# Reading a minibinder interface on a bacterial 2Fe-2S protein

The surface covered by the binder combines a cysteine-rich loop with a short neighbouring helix, offering exposed backbone, nonpolar side chains and several aspartates. It belongs to a bacterial 2Fe-2S iron-sulfur cluster binding domain-containing protein.

Target sequence: MPTVKFEYGDETFEVTAEIGESVMMAAARNRVPGIDADCGGGCSCATCHVYAPDGAALPAPSDMEKDMLDFADALTDASRLSCQIVVTPSMDGVTYVIPKL

Starting binder, 68 residues: DYEYYFFYRFRRLIRELARRGASPSMIRSYEKILRHFRRNGDFERGRRIFRRIADFARRRYGVRIRID

Predicted structure:
Amino acid sequence: MPTVKFEYGDETFEVTAEIGESVMMAAARNRVPGIDADCGGGCSCATCHVYAPDGAALPAPSDMEKDMLDFADALTDASRLSCQIVVTPSMDGVTYVIPKL
Amino acid sequence: DYEYYFFYRFRRLIRELARRGASPSMIRSYEKILRHFRRNGDFERGRRIFRRIADFARRRYGVRIRID
Repeated sequence: MPTVKFEYGDETFEVTAEIGESVMMAAARNRVPGIDADCGGGCSCATCHVYAPDGAALPAPSDMEKDMLDFADALTDASRLSCQIVVTPSMDGVTYVIPKL
Repeated sequence: DYEYYFFYRFRRLIRELARRGASPSMIRSYEKILRHFRRNGDFERGRRIFRRIADFARRRYGVRIRID
């Protein structure tokens, strides 16, 4: 099971994630602050916004994800909706940054 | 007029979501979306996004306000 890391402000959280769950669910299940799982993974809000490193080797976001991302605060080229990121073995040691607004 | 009823219904949808316990950050995000489309008028994209939000609101919170 991969260890996924989250940075929120100056704090770092390490969680053991399950292959096949979303990065959002891994964070929410482990009570990582700053990620709201209220949208249930339907890409109907931008409350699960994270910055993903290039090393995560993520597929390009769908048109659905892009539509909702446009309304996230503090967008960068690294912005993703963590509900759309599915945990894989290659994510072991990967760090996602949670925007602190 | 169609635009008036559309935005009126979406505003009602946001209020019902708040009443039913949707997080403040989700509510703020939806209000930002509403303001964007009221201001900028890209209604084809707005309808697509708002329909998705309405479907979510129905499934998760039982809100039965339609956005056509």

All structures and binding outcomes here come from computation, and none has been measured.

The binder meets the target mainly through its second and third helices. Each mutant is built on, and compared with, the best design so far, called the incumbent. Mutations are always in the binder, and target residues are identified as such.

## 1. S29D and Y30F

Binder S29 grazes target A46, while Y30 hydrogen-bonds to the backbone of target S44 and packs against S44 and C45. What do S29D and Y30F do together?

Result: Computed binding goes down, and no reliable pose emerges. Phenylalanine lacks the bonding hydroxyl, and aspartate brings negative charge toward an acidic surface. Either could be responsible.

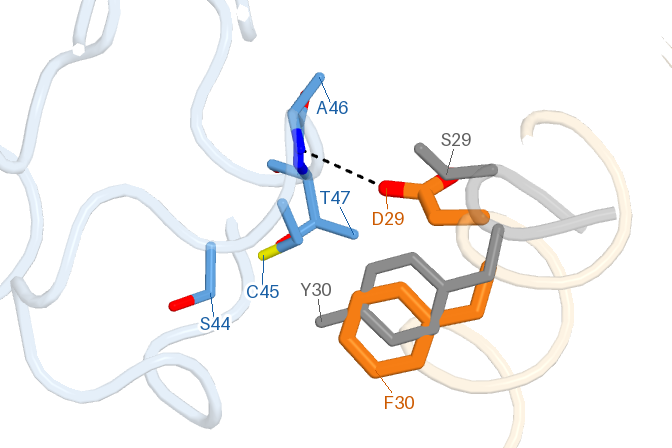
Y30F and S29D near target S44, C45, A46 and T47, with old side chains gray, new ones orange and target residues blue. Each close-up shows one of several predicted models, with close polar atoms joined by dashes; some don't hold up in repeat predictions, and the text doesn't count them.

## 2. F37M and I53V

Binder F37 rests on target F71, and I53 just reaches target S44. How does a mutant with F37M and I53V fare?

Result: The pair is predicted to be neutral. M37 has no lasting contact, V53 packs on target S44, and binder I33 gains target M68. Other residues around target F71 may cover for the missing ring.

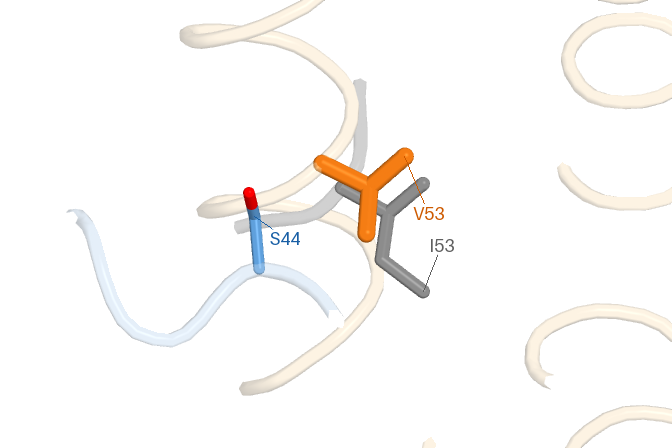
I53V beside target S44.

## 3. A22Y, R45K and I53L

Binder R45 forms salt bridges with target D67 and D70 and packs on D70 and F71. A22 brushes target D38, and I53 brushes target S44. What follows from A22Y, R45K and I53L?

Result: The mutant is predicted to bind worse, with no dependable pose. Lysine keeps the charge but may span two carboxylates less well than arginine. The bulky tyrosine or reshaped position 53 could also contribute.

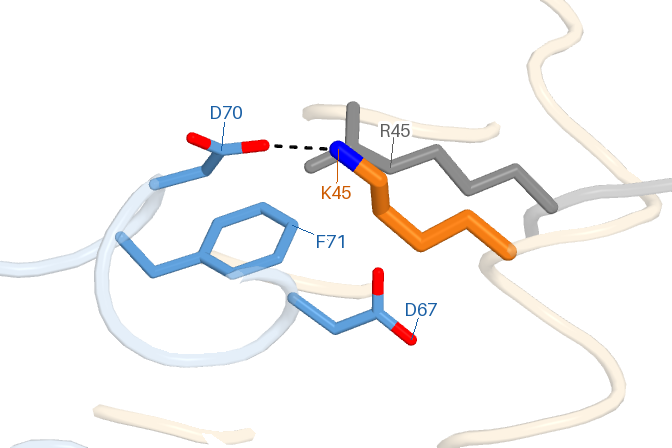
R45K with target D67, D70 and F71.

## 4. S25L, K32S and F56L

Binder S25 hydrogen-bonds to target D36. K32 packs on target F71, bonds to its backbone and pairs with target D73, while F56 covers target D38, C39 and S44. What is the effect of S25L, K32S and F56L?

Result: The combination is predicted to be damaging, and its placement is uncertain. Serine has neither lysine's reach nor its charge, making K32S a plausible cause, though it is not tested alone.

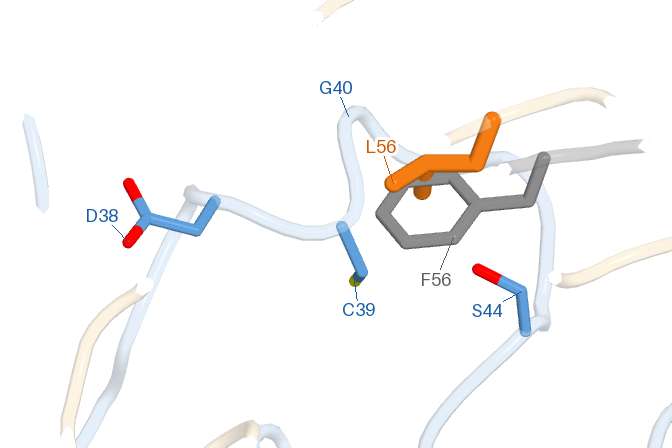
F56L with target D38, C39, G40 and S44.

## 5. S29H and R60E

Binder S29 lies at the edge of target A46. R60 engages target D38 through packing, a salt bridge and a backbone hydrogen bond. How do S29H and R60E affect binding?

Result: Computed binding is about unchanged. H29 packs on target A46 and F71, while E60 makes no stable contact. Either the ring's gain offsets the loss, or the R60 contacts matter little.

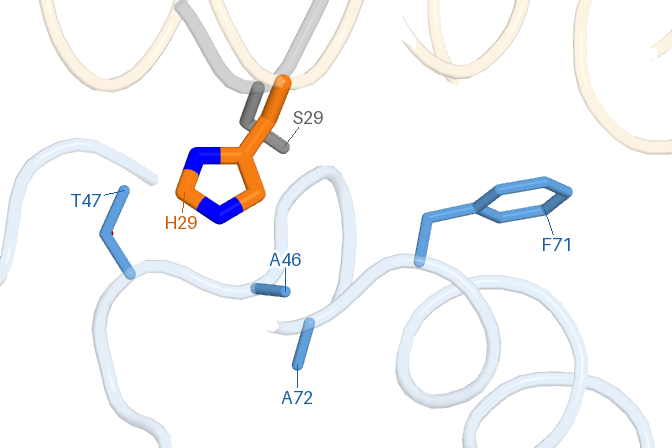
S29H near target A46, T47, F71 and A72.

## 6. F56L and R60K

Binder F56 lies against target D38, C39 and S44, and R60 pairs with that same aspartate. What happens with F56L and R60K?

Result: These mutations are predicted to be tolerated. L56 keeps target C39 and S44. K60 retains the packing and backbone bond at target D38 without the salt bridge, and binder Y61 loses its bond there. The contacts around this aspartate appear adaptable.

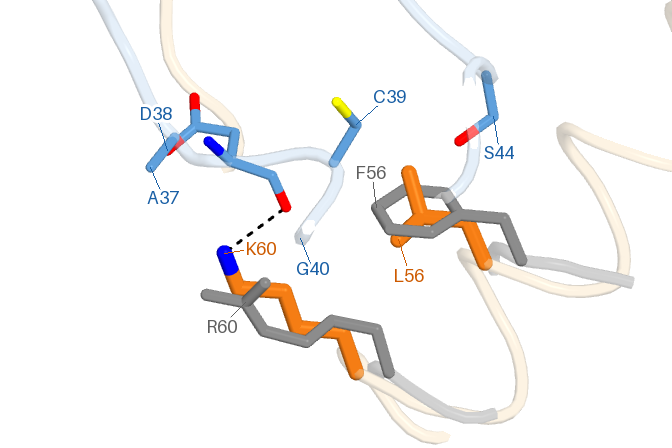
F56L and R60K with target D38, C39, G40 and S44.

## 7. I33L and H36R

Binder I33 and H36, a helical turn apart, both pack on target F71. What do I33L and H36R bring?

Result: Together they are predicted to weaken binding, leaving no trustworthy pose. Leucine branches differently from isoleucine, and arginine replaces a compact ring with a flexible chain. Either may spoil the fit around target F71.

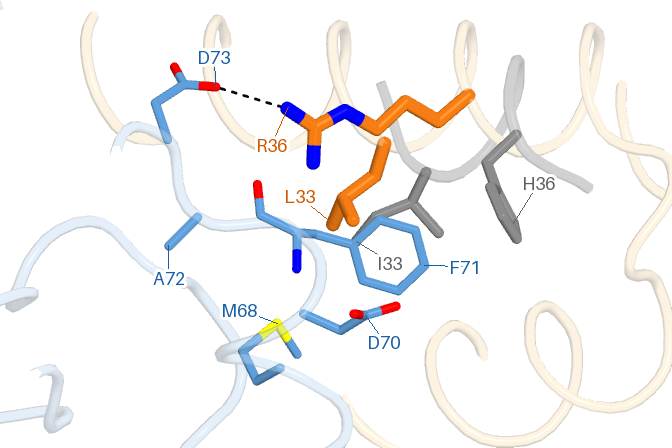
H36R and I33L near target M68, D70, F71 and D73.

## 8. F37M and Y61W

Binder F37 contacts target F71, and the Y61 hydroxyl bonds to target D38. How does the mutant carrying F37M and Y61W compare?

Result: It is predicted to bind about as well as the incumbent. M37 only skims target F71, W61 has no persistent contact, and binder I49 picks up target M68. Both original contacts seem dispensable.

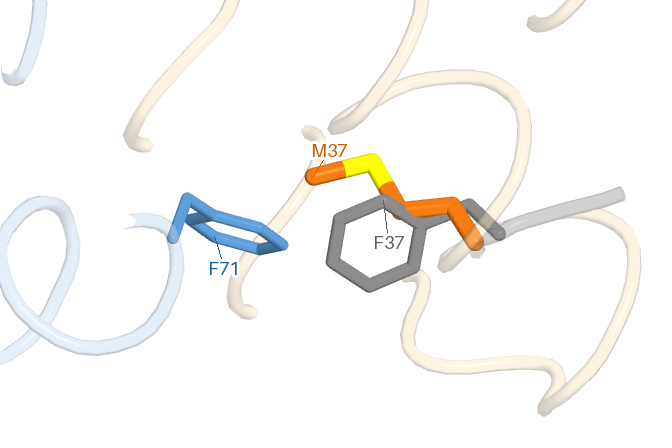
F37M beside target F71.

## 9. S25T and F56L

Binder S25 bonds to target D36, and F56 packs on target D38, C39 and S44. What comes of S25T with F56L?

Result: Computed binding holds roughly level. T25 packs on target T47 in place of the old bond, and L56 again covers target C39 and S44. A smaller nonpolar side chain apparently suffices at 56, which shifts suspicion in mutant 4 toward S25L and K32S.

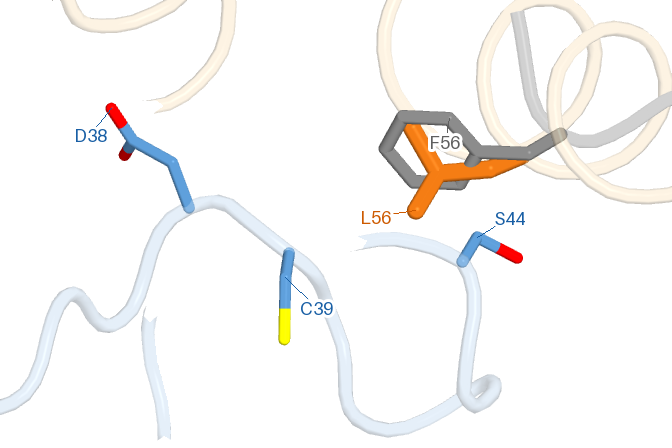
F56L with target D38, C39 and S44.

## 10. M26E and Y61F

Binder M26 lies across target D38, C39 and C45, and Y61 bonds to target D38. Where do M26E and Y61F leave the design?

Result: The pair is predicted to be deleterious, and the model settles on no clear pose. Mutant 8 tolerates losing the Y61 bond, so M26E is the likelier cause: it puts a carboxylate against cysteines and next to an aspartate.

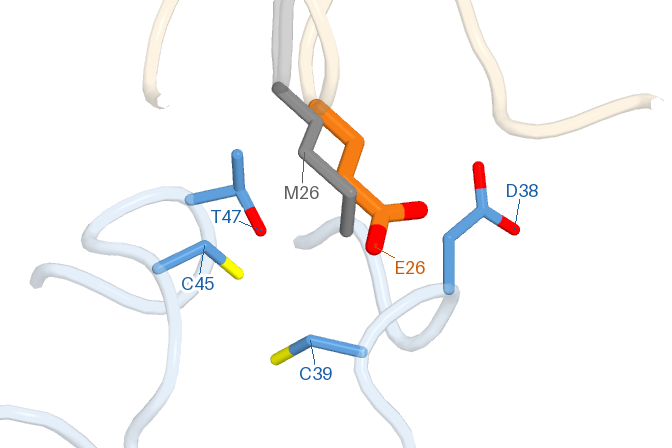
M26E with target D38, C39, C45 and T47.

## 11. Y30W and Y61A

Binder Y30 packs on target S44 and C45 and bonds to the S44 backbone, while Y61 bonds to target D38. What is expected of Y30W with Y61A?

Result: The changes are predicted to be neutral. W30 loses the packing but keeps the backbone bond, and A61 has no steady partner. Tryptophan can donate a hydrogen bond and the phenylalanine of mutant 1 cannot, which suggests that a donor matters here.

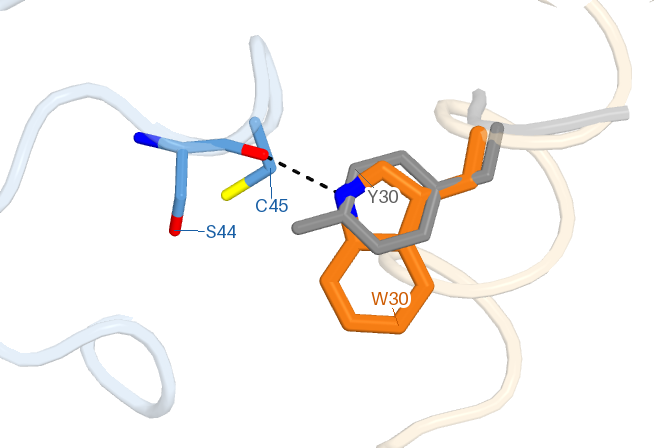
Y30W beside target S44 and C45.

## 12. H36Y and F43L

Binder H36 leans on target F71, whereas F43 has no regular contact with the target. How do H36Y and F43L fare?

Result: Computed binding stays much the same. Y36 still packs on target F71, and L43 remains out of contact. One flat ring can apparently stand in for another at 36.

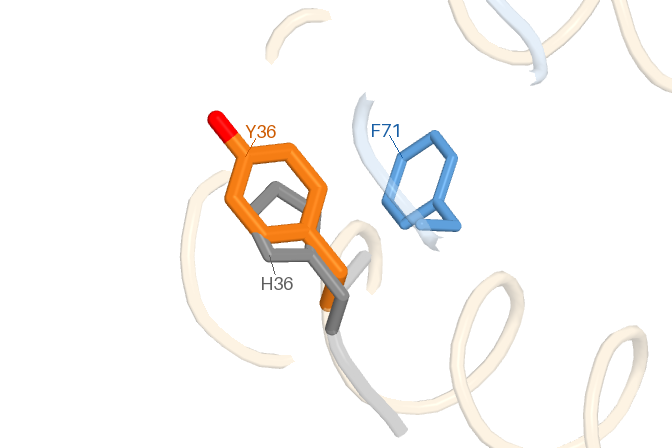
H36Y beside target F71.

## 13. I33K, R45S and R52K

Binder I33 packs on target F71, and R45 bridges target D67 and D70. R52 packs on target M64 and bonds to the backbones of target C43 and M64. What do I33K, R45S and R52K do?

Result: Computed binding goes down sharply, with no credible pose. The mutant puts charge into a nonpolar contact, removes the arginine serving the aspartates, and reduces the hydrogen-bonding options at 52. Their shares of the loss cannot be separated.

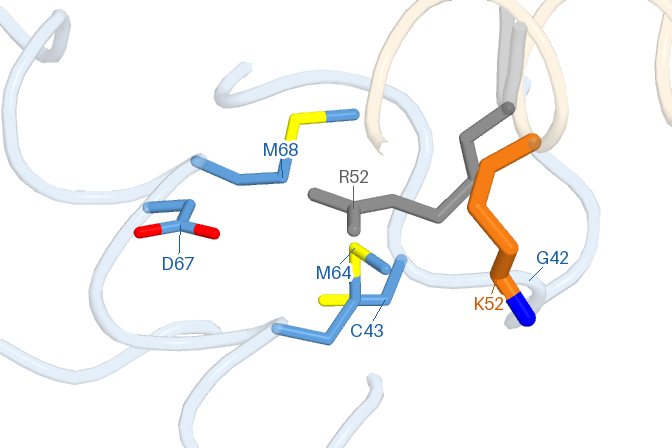
R52K near target G42, C43, M64, D67 and M68.

## 14. S25T and S29F

Binder S25 bonds to target D36, and S29 makes only glancing contact with target A46. What is the outcome of S25T with S29F?

Result: The mutant is predicted to bind better and becomes the incumbent, carrying both mutations forward. F29 packs on target C45, A46, M68 and F71, while T25 merely brushes target T47. Binder S23 loses its hydrogen bonds, and R52 gains one to the backbone of target G42.

The phenyl ring probably fills a nonpolar gap between the target's loop and helix. S25T also appears in the neutral mutant 9, which points toward F29 without isolating it.

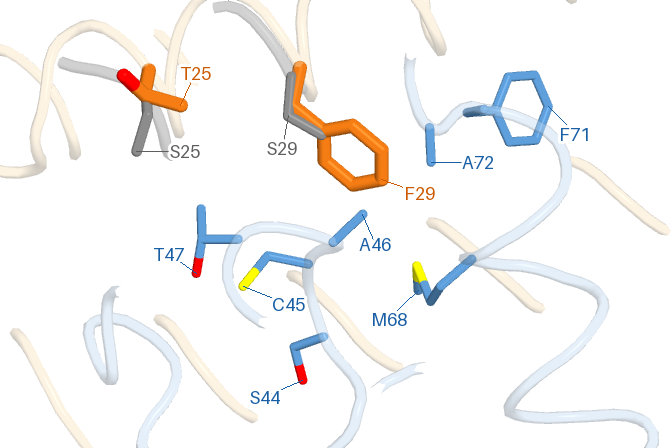
S29F and S25T near target C45, A46, T47, M68 and F71.

## 15. R52H and I67V

In the incumbent, R52 bonds to the backbone of target G42 and packs on target C43, S44, M64 and M68. Binder I67 has no sustained target contact. How do R52H and I67V compare?

Result: They are predicted to strengthen binding, and both enter the incumbent. H52 hydrogen-bonds to target S44 and the backbone of target C43, and packs on target M64. Binder K32 gains packing on target F71, and R60 a bond to the backbone of target C39.

A compact, polar ring may fit this loop better than a long, flexible chain. V67 makes no contact, but an indirect contribution remains possible.

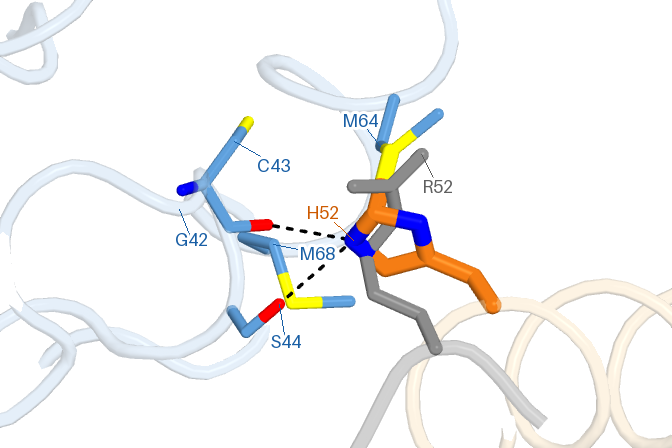
R52H with target G42, C43, S44, M64 and M68.

## 16. D1S, F7L and P24E

Binder D1 sits at the N terminus, F7 in the first helix and P24 at the start of the second, none in steady contact with the target. What do D1S, F7L and P24E do?

Result: The set is predicted to be beneficial, and all three join the incumbent. The new residues also lack stable target contacts, so the interface does not explain the gain. An effect on the binder's own fold is conceivable.

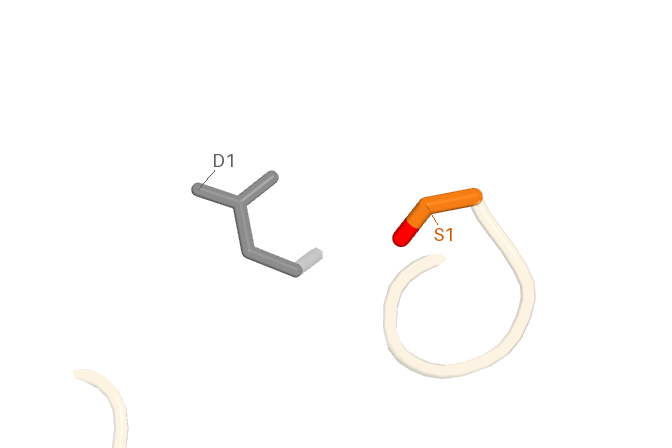
D1S, with the old binder laid onto the new pose and no target residue close enough to draw.

## 17. R38E and R59F

Binder R38, in the second helix, and R59, in the third, have no lasting target partners. What happens with R38E and R59F?

Result: The mutations are predicted to be tolerated, and the incumbent stays. Neither new side chain engages the target, so these positive charges seem to matter little despite the acidic site.

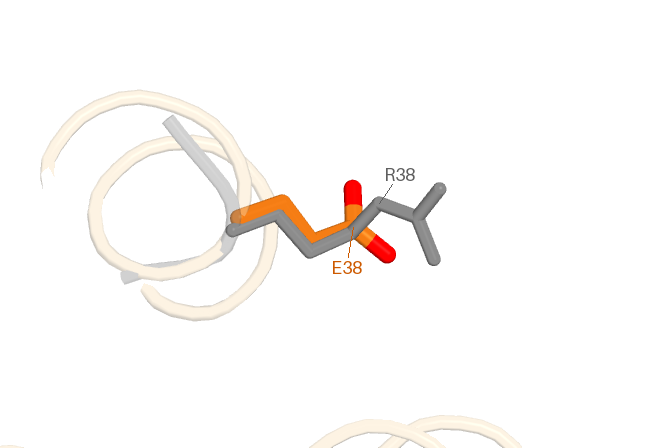
R38E, with no target residue near enough to show.

## 18. E31R and E44R

Binder E31 and E44 lie in the second and third helices, without consistent target contacts. What follows from E31R and E44R?

Result: Computed binding is essentially unchanged, so neither is kept. The arginines find no steady target partner, suggesting that extra positive charge alone offers little.

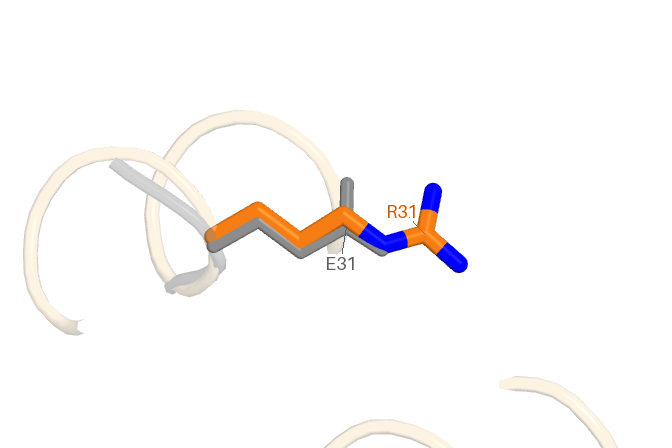
E31R, with no target residue within drawing range.

## What this target wants from a binder

The best design is mutant 16, which carries D1S, F7L, P24E, S25T, S29F, R52H and I67V. It is predicted to bind far better than the start, with a confidently modelled interface.

Final sequence: SYEYYFLYRFRRLIRELARRGASETMIRFYEKILRHFRRNGDFERGRRIFRHIADFARRRYGVRIRVD

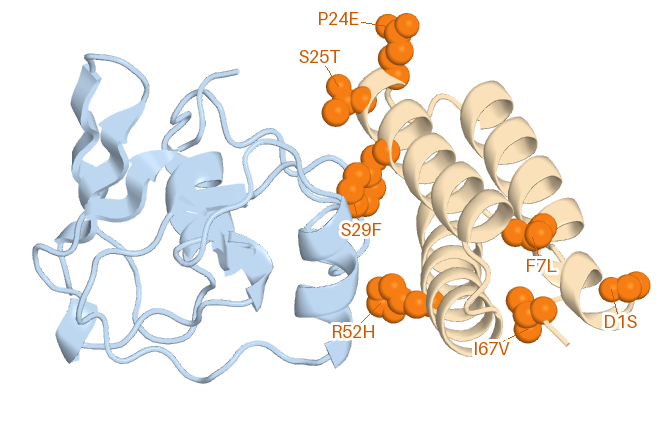
The final complex, with the target pale blue, the binder pale orange and side chains that differ from the start as orange spheres.

The predictions favor a nonpolar core around target M68 and F71. Binder F29 links both to the target's cysteine loop, I33 packs on target F71, and I49 on target M68. A ring suits position 36, while 37 accepts methionine.

Along the loop, they favor methionine at binder position 26, an aromatic hydrogen-bond donor at 30, histidine at 52, and phenylalanine or leucine at 56. Positive charge appears most useful where it has a partner: binder K32 with target D73, and R45 with target D67 and D70. Binder positions 60 and 61 are permissive.

The predictions argue against acidic residues at binder positions 26 and 29, losing the donor at 30, shortening K32, and replacing I33 or R45, even conservatively. Each warning is an inference from mutants with several changes.